The target is a bacterial FCP1 homology domain-containing protein.

Target sequence (residues unprefixed): MKNREWHKEKIVSIDFDGVLSQYNGWEGEDITGKPIIGAKDFILRLIESGYKPVVFTTRNPELISSWLNEFGFPDIEVTNTKYPSLVYIDDRCVKFDGDFSKLDSDLKDYDVYWRKKDNRIFDSLKDSKK

Starting antibody Fv (heavy chain H: and light chain L:, each numbered sequentially): VH: QVQLVQSGAEVKKPGSSVKVSCKASGYNFKYYFIHWVRQAPGQGLEWMGWILPLNGKPQYNEKFKGRVTITADKSTSTAYMELSSLRSEDTAVYYCARNDKQRMYWGQGTTVTVSS VL: DIQMTQSPSSLSASVGDRVTITCKASQNINLYLAWYQQKPGKAPKSLISSFGTLLSGVPSRFSGSGSGTDFTLTISSLQPEDFATYFCQQKYEPPYTFGQGTKVEIK

Predicted starting complex, target first:
Amino acid sequence: MKNREWHKEKIVSIDFDGVLSQYNGWEGEDITGKPIIGAKDFILRLIESGYKPVVFTTRNPELISSWLNEFGFPDIEVTNTKYPSLVYIDDRCVKFDGDFSKLDSDLKDYDVYWRKKDNRIFDSLKDSKK
Amino acid sequence: QVQLVQSGAEVKKPGSSVKVSCKASGYNFKYYFIHWVRQAPGQGLEWMGWILPLNGKPQYNEKFKGRVTITADKSTSTAYMELSSLRSEDTAVYYCARNDKQRMYWGQGTTVTVSS
Amino acid sequence: DIQMTQSPSSLSASVGDRVTITCKASQNINLYLAWYQQKPGKAPKSLISSFGTLLSGVPSRFSGSGSGTDFTLTISSLQPEDFATYFCQQKYEPPYTFGQGTKVEIK
């Protein structure tokens, strides 16, 4: 890997599933959704504003690059490696502001939008204060 | 070197079917969509549909709904397009194509002539 | 389906002329339009990608511009090898429809 000057690249790391592509839970490595409405235009606005969007995904980068090209996205880098980025955009994340008690609560109340039976996926963490 | 080599010209009767093959080489076949596009004599280009060989799932232009079947065989790196219930207006050159980095790579074309 | 209308359907020009071909979409397709060149008896060849990007190996006299519904392919100084038919294709949503083509004839 060449010496990249990460701080100069103004990278915005963007998840593929559920941010660029429609996602209803994992259906296998070979199953991808259709583009989310507005995703292409958002990527263009990032580029036009001087940022470098990078797709950060667990999927095969060659497949995802091909998918992006076929659905008319700009030519953007796809990686399995977490790059130093200004921000990470992911449909499954919890923003941490330095308060672990709030983080416990956020995890307990966290809902996933594609589960049809029970949108919550976390119980309280085991750290009992009693 | 990317190559898409198509099967030879065909002459068909109305009401019959044609199946055109497209053998791919020089790239990782399963990760790239294969498009099918046709061009009637003296006419423009018409997108018929595509398939991603990795999952074998095609998408079709609704104009051809029920008449077109697109498939891919990963073991032979070959895509197929079958058009049924042929009519004289289906006379055209049929192309397979693959897109990479915004550039389309085209097969040489397969002339299908439908005549009574 | 998104209809793509090219104009003119044909034109004649001299070597060295500036040639302009337009393509109009029936709805807003943002920047998602590609341009192709096709010579008789040959498959189409990509010239301009979506976003107006000139593909590698394509002469710099070709350029693409426009957004929304109105797009232009420009050949800044026509050459004898540019005799061909030119097509636009919208890349916004399937079916990825083409314009009907513009035949460029060299005087």

All structures and outcomes here are computed predictions about the binding interface, not measurements.

Would H:His35 to Asp, H:Asn99 to Ser and L:Lys91 to Arg make the starting binder better?

Prediction: Probably not; it looks far worse. Originally, H:His35 in CDR-H1 hydrogen-bonds to Glu70 on a target helix, H:Asn99 in CDR-H3 rests against it, and L:Lys91 only grazes the target. The variant cannot be placed reliably, so its contacts are unknown. Asp could repel Glu70, but no substitution can be singled out.

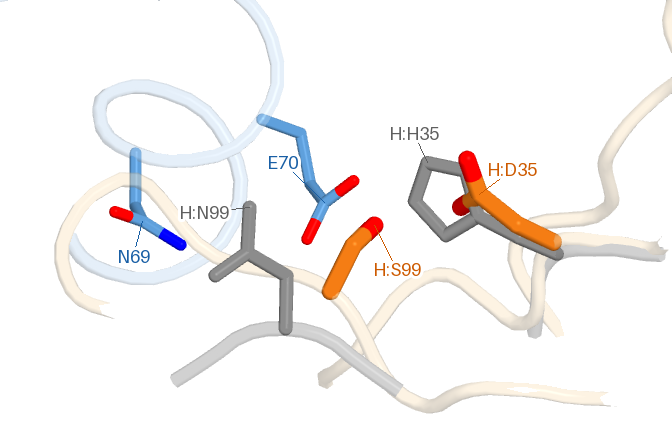
H:Asn99 to Ser and H:His35 to Asp are laid onto the earlier pose near Asn69 and Glu70, with old side chains gray, new ones orange and target residues blue. Dashes in these pictures mark polar contacts in a single prediction; the text counts only contacts that most of the models share.

Compare the H:Phe33 to Tyr variant with the running best, still the starting design: which binds more tightly?

Prediction: Neither; they look equivalent. Either ring in CDR-H1 lies against Glu70, and the added hydroxyl finds no partner.

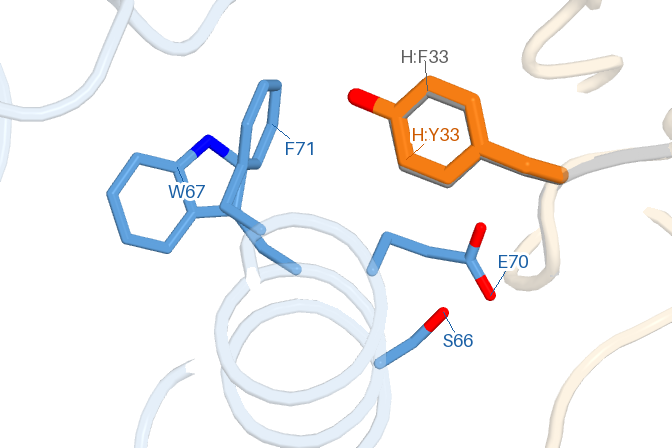
H:Phe33 to Tyr is shown with Ser66, Trp67, Glu70 and Phe71.

Could you tell me whether L:Tyr92 to Thr tends to improve or spoil binding?

Prediction: It seems to do neither. This CDR-L3 residue hydrogen-bonds to Lys40 through its backbone, which Thr does too, so the ring appears dispensable in this pose.

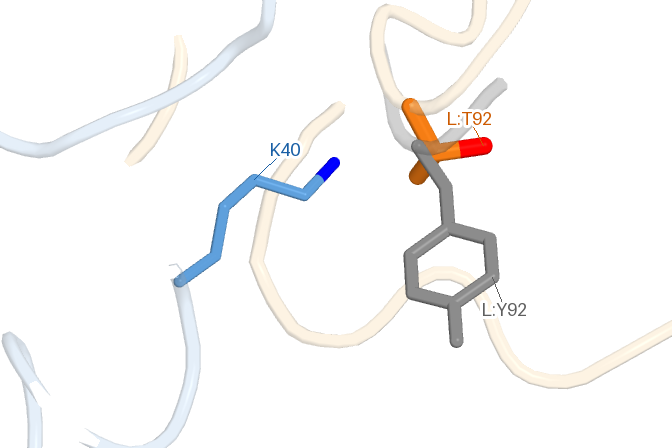
L:Tyr92 to Thr is shown with Lys40.

Would H:Phe33 to Leu, H:Leu54 to Phe and L:Tyr96 to Lys make the binder better?

Prediction: Probably not; it looks worse. H:Leu33 still touches Glu70, while H:Phe54 in CDR-H2 keeps Leu63 and trades Asp30 for Glu29. In CDR-L3, L:Lys96 turns a glancing contact into a salt bridge and hydrogen bond with Glu70, to which H:Asn99 also gains a bond. Losing the H:Phe33 ring, or the bond from L:Tyr32 to Asp41, may outweigh these gains.

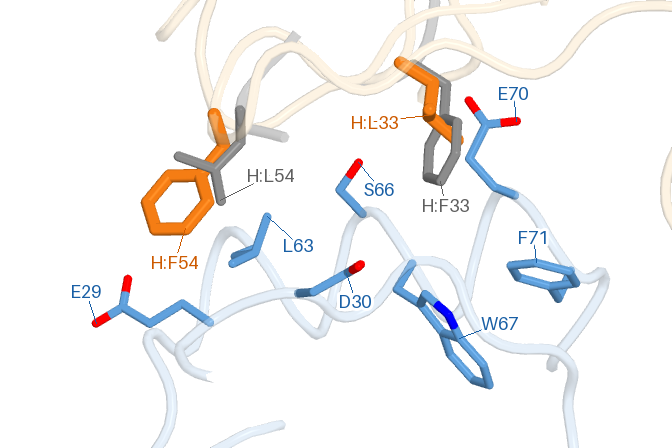
H:Leu54 to Phe and H:Phe33 to Leu are shown with Glu29, Asp30, Leu63 and Glu70.

Compare the variant carrying H:Asn99 to Gln, L:Phe51 to Ile and L:Tyr92 to Glu with the running best: which binds more tightly?

Prediction: The running best does. The longer H:Gln99 leaves Glu70 for the backbone of Asn69. In CDR-L2, L:Ile51 loses the ring's contacts with Leu44, Phe73 and Pro74, while L:Asn30 and L:Tyr32 release Asp41. A new salt bridge from L:Glu92 to Lys40 apparently cannot compensate.

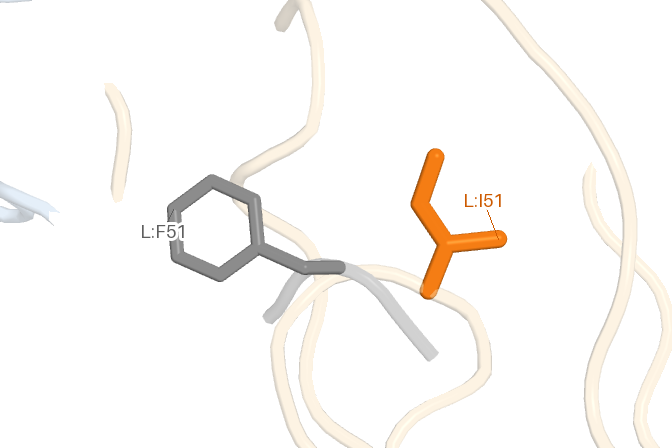
L:Phe51 to Ile is shown with the old binder laid onto the new pose and no target residue close enough to draw.

Does L:Tyr96 to Trp tend to improve or spoil binding?

Prediction: It tends to improve it. Tyr only brushes Glu70 and Phe71, whereas the larger indole settles against Phe71, plausibly filling a gap with aromatic surface. The H:Asn99 backbone also gains a hydrogen bond to Glu70. This variant becomes the running best.

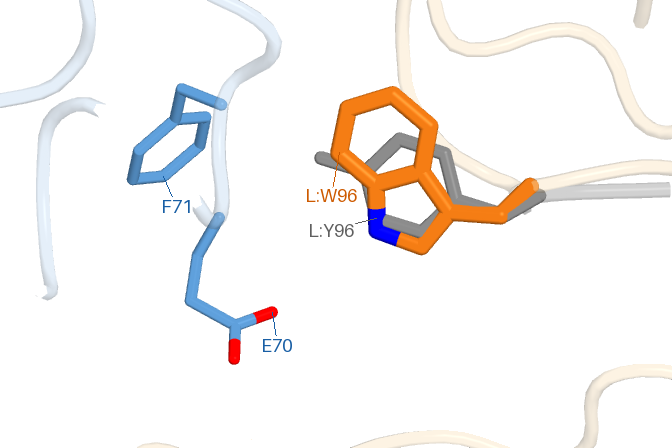
L:Tyr96 to Trp is shown with Glu70 and Phe71.

Would H:His35 to Arg, L:Asn30 to Lys and L:Tyr32 to Glu make the binder better?

Prediction: Probably not; it looks worse. The new residues form salt bridges with Glu70, Asp41 and Lys40, respectively. These replace hydrogen bonds, however, and CDR-L1 loses the L:Tyr32 ring's contact with Gly72. H:Asn99 also stops packing against Glu70, and H:Gln102 loses its backbone bond to Asn69. Matching charges seem a poor trade for the earlier fit.

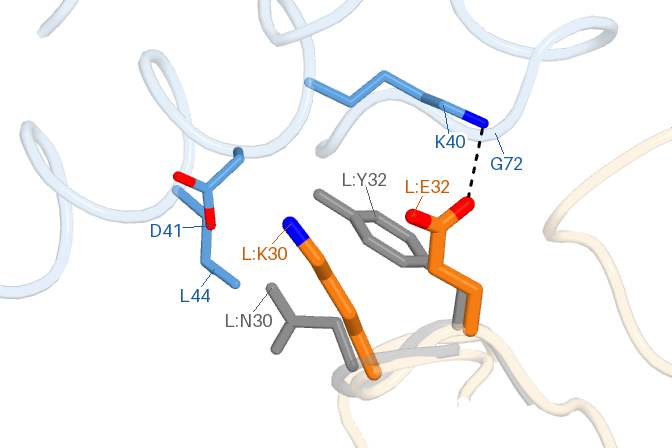
L:Tyr32 to Glu and L:Asn30 to Lys are shown with Lys40, Asp41, Leu44 and Gly72.

Compare the variant carrying H:Tyr31 to Lys, L:Asn30 to Asp and L:Leu31 to Asp with the running best: which binds more tightly?

Prediction: The variant does, in a shifted pose. H:Lys31 gives up the ring's contacts with Asn60, Glu62 and Leu63 but keeps the backbone bond to Ser66. In CDR-L1, L:Asp30 leaves Asp41 to touch Ile37 and bond to the Gly38 backbone, while L:Asp31 forms a salt bridge with Lys40 where Leu made little contact. H:Lys30 now pairs with Glu62, and H:Tyr32 moves to Asn69. Better charge matching on both chains may explain the gain. All three substitutions are carried forward.

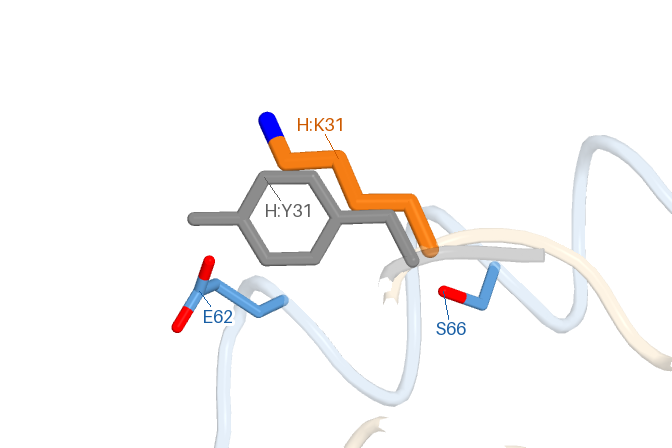
H:Tyr31 to Lys is shown with Glu62 and Ser66, the old binder laid onto the new pose.

Could you tell me whether H:Tyr32 to Trp, H:Leu52 to Phe and H:Asn99 to Ser together improve or spoil binding?

Prediction: They tend to spoil it badly. H:Trp32 stays against Asn69, and H:Phe52 spreads from Ser66 to Glu62 and Leu63. H:Ser99 hydrogen-bonds to Glu70 but lacks Asn's packing and bond to that residue's backbone. H:Lys31 takes over Glu62 from H:Lys30, while H:Leu54 loses Leu63 and L:Phe51 loses Leu44. Bulkier rings may unsettle the fit, though Ser is also suspect.

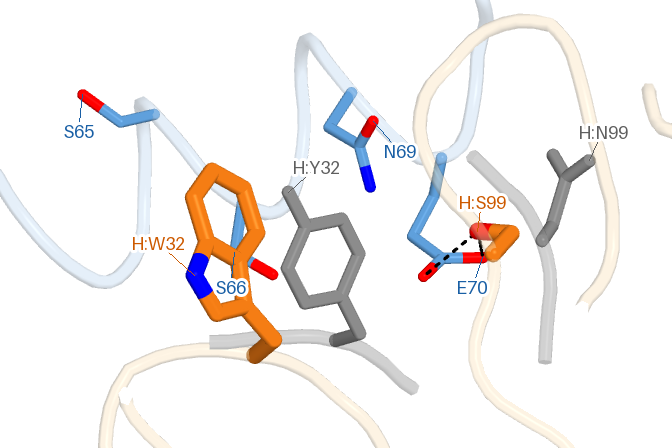
H:Asn99 to Ser and H:Tyr32 to Trp are shown with Ser65, Ser66, Asn69 and Glu70.

Would H:Asn55 to Arg, H:Asp100 to His and L:Tyr92 to Asp make the binder better?

Prediction: Probably not; it looks far worse. In CDR-H2, H:Arg55 replaces a hydrogen bond to Asp30 with salt bridges to Glu29 and Asp30. H:His100, like Asp, hardly reaches Asn69. In the shifted pose, L:Tyr92 lies along the target loop at Lys34, Pro35 and Ile37, bonding to Gln22 and the Pro35 backbone; Asp offers only a salt bridge to Lys34. That loss is a plausible cause, alongside lost CDR-H3 packing against Asn69 and Glu70.

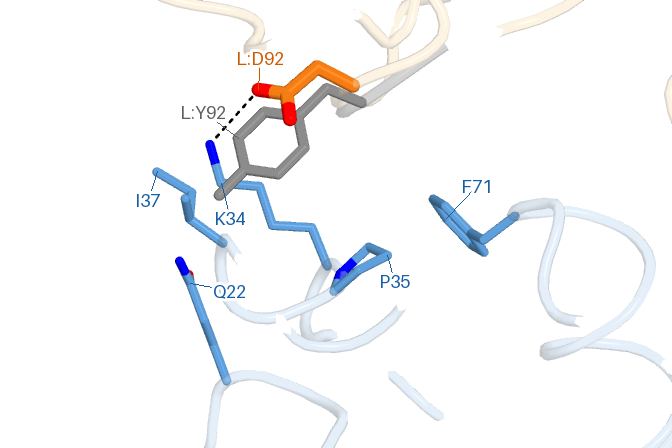
L:Tyr92 to Asp is shown with Gln22, Lys34, Pro35 and Ile37.

Compare the H:Gln102 to His variant with the running best: which binds more tightly?

Prediction: Neither; they look equivalent. In this pose, neither side chain at this CDR-H3 position keeps a lasting contact with the target.

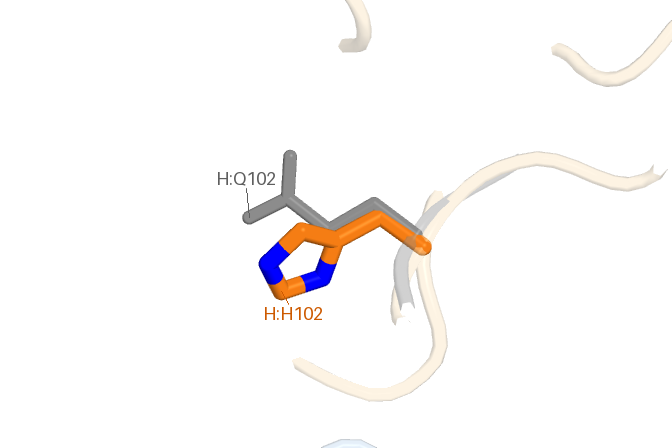
H:Gln102 to His is shown with no target residue close enough to draw.

Do H:Phe33 to Tyr, H:His35 to Ile and L:Ser50 to Gln together improve or spoil binding?

Prediction: They tend to spoil it. H:Tyr33 preserves the contacts with Ser66 and Glu70, but nonpolar H:Ile35 cannot keep the hydrogen bond to Glu70, and L:Gln50 in CDR-L2 drops Ser's bond to Lys40. L:Trp96 slides from Phe71 to Glu70, and H:Lys101 gains a bond to Asn69. Since H:Tyr33 alone was neutral in the earlier pose, the lost bonds are the likelier cause.

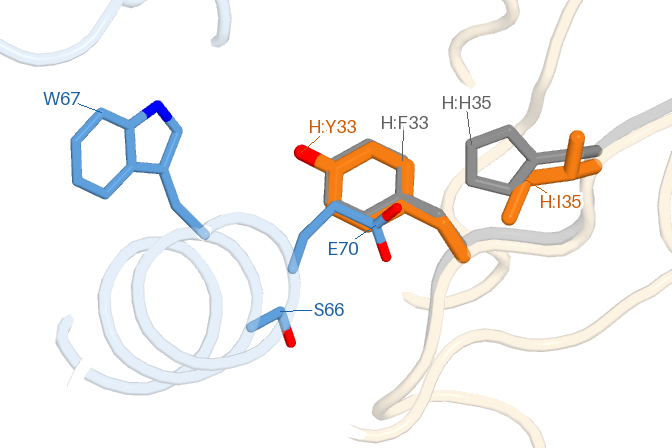
H:Phe33 to Tyr and H:His35 to Ile are shown with Ser66, Trp67 and Glu70.

Would H:Asn55 to Thr, H:Gln102 to His and L:Trp96 to Arg make the binder better?

Prediction: Probably, yes. H:Thr55 touches Asp30 without Asn's hydrogen bond, and H:His102 now reaches Gly72. L:Arg96 exchanges contact with Phe71 for packing and a salt bridge with Glu70. H:Asn99 gains a bond to Glu70 and loses one to Asn69, which H:Asp100 now engages. His alone changed little, so Arg is a plausible contributor, although Lys here also paired with Glu70 in a poorer variant. All three substitutions are carried forward.

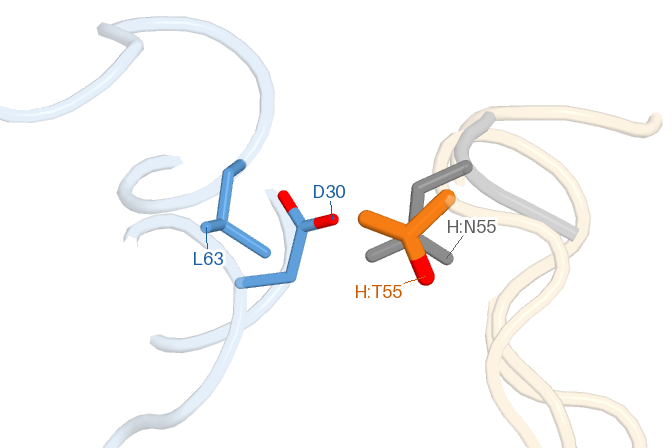
H:Asn55 to Thr is shown with Asp30 and Leu63.

Compare the variant carrying H:Thr55 to Asp, L:Asp31 to Thr and L:Gly52 to Ser with the running best: which binds more tightly?

Prediction: Neither; they look equivalent. H:Asp55 touches Leu63 but sits near the like charge of the target's Asp30, and L:Thr31 loses the salt bridge to Lys40. Position L:52 stays clear of the target. The contacts do not explain why this costs so little.

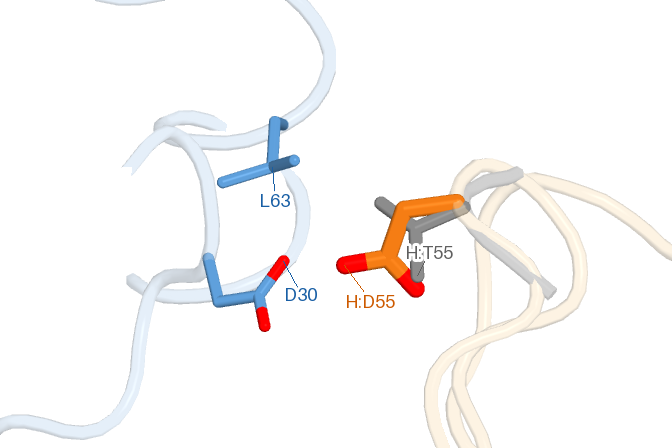
H:Thr55 to Asp is shown with Asp30 and Leu63.

Could you tell me whether H:Thr55 to Asp, L:Asp31 to Thr and L:Phe51 to Ala together improve or spoil binding?

Prediction: They seem to do neither. H:Asp55 moves from Asp30 to Leu63, and the Lys40 salt bridge again disappears, suggesting it is dispensable. L:Phe51 no longer has a persistent contact for Ala to lose.

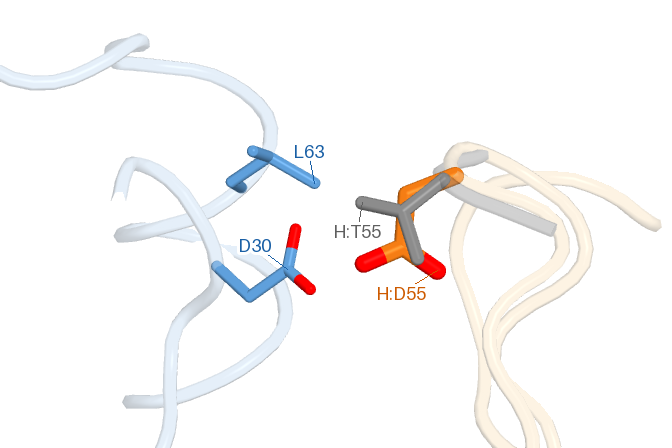
H:Thr55 to Asp is shown beside Asp30 and Leu63.

Which design comes out best overall?

Prediction: The one carrying H:Tyr31 to Lys, H:Asn55 to Thr, H:Gln102 to His, L:Asn30 to Asp, L:Leu31 to Asp and L:Tyr96 to Arg. It is predicted to bind far better than the start, with a confidently modelled interface.

Final sequence: VH: QVQLVQSGAEVKKPGSSVKVSCKASGYNFKKYFIHWVRQAPGQGLEWMGWILPLTGKPQYNEKFKGRVTITADKSTSTAYMELSSLRSEDTAVYYCARNDKHRMYWGQGTTVTVSS VL: DIQMTQSPSSLSASVGDRVTITCKASQNIDDYLAWYQQKPGKAPKSLISSFGTLLSGVPSRFSGSGSGTDFTLTISSLQPEDFATYFCQQKYEPPRTFGQGTKVEIK

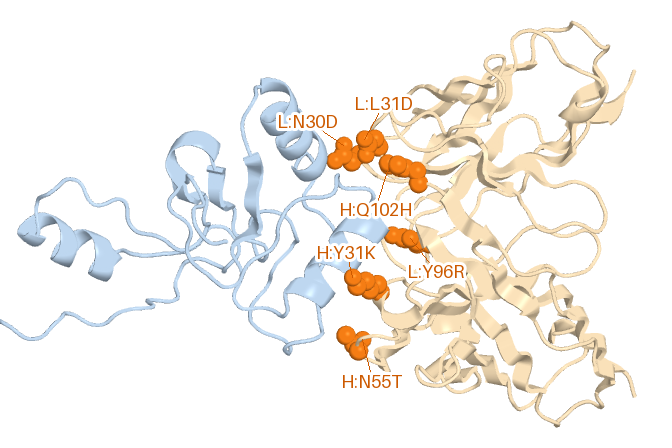
The final complex shows the target in pale blue, the binder in pale orange and side chains that differ from the start as orange spheres.

What does this target want from a binder?

The predictions favor surrounding Glu70 with hydrogen-bonding side chains at H:His35 and H:Asn99, aromatic rings at H:Phe33 and H:Trp50, and a positive charge at L:Arg96. Every variant replacing H:His35 or H:Asn99 fares worse, though always with other substitutions present. Beside them, H:Asp100 and H:Lys101 hold Asn69.

In the final pose, the rings of L:Tyr32 and L:Tyr92 cover the region around Pro35, and L:Asp30 meets Ile37 and Gly38. Opposite charges line the edges: H:Lys30 with Glu62, H:Lys57 with Asp30, H:Lys101 with Asp75 and L:Glu93 with Lys34. Positions H:55, L:31, L:51 and L:52 appear more tolerant.

The predictions argue against combinations that enlarge H:Leu52 or H:Leu54 to Phe, or that trade well-seated rings and hydrogen bonds for salt bridges alone.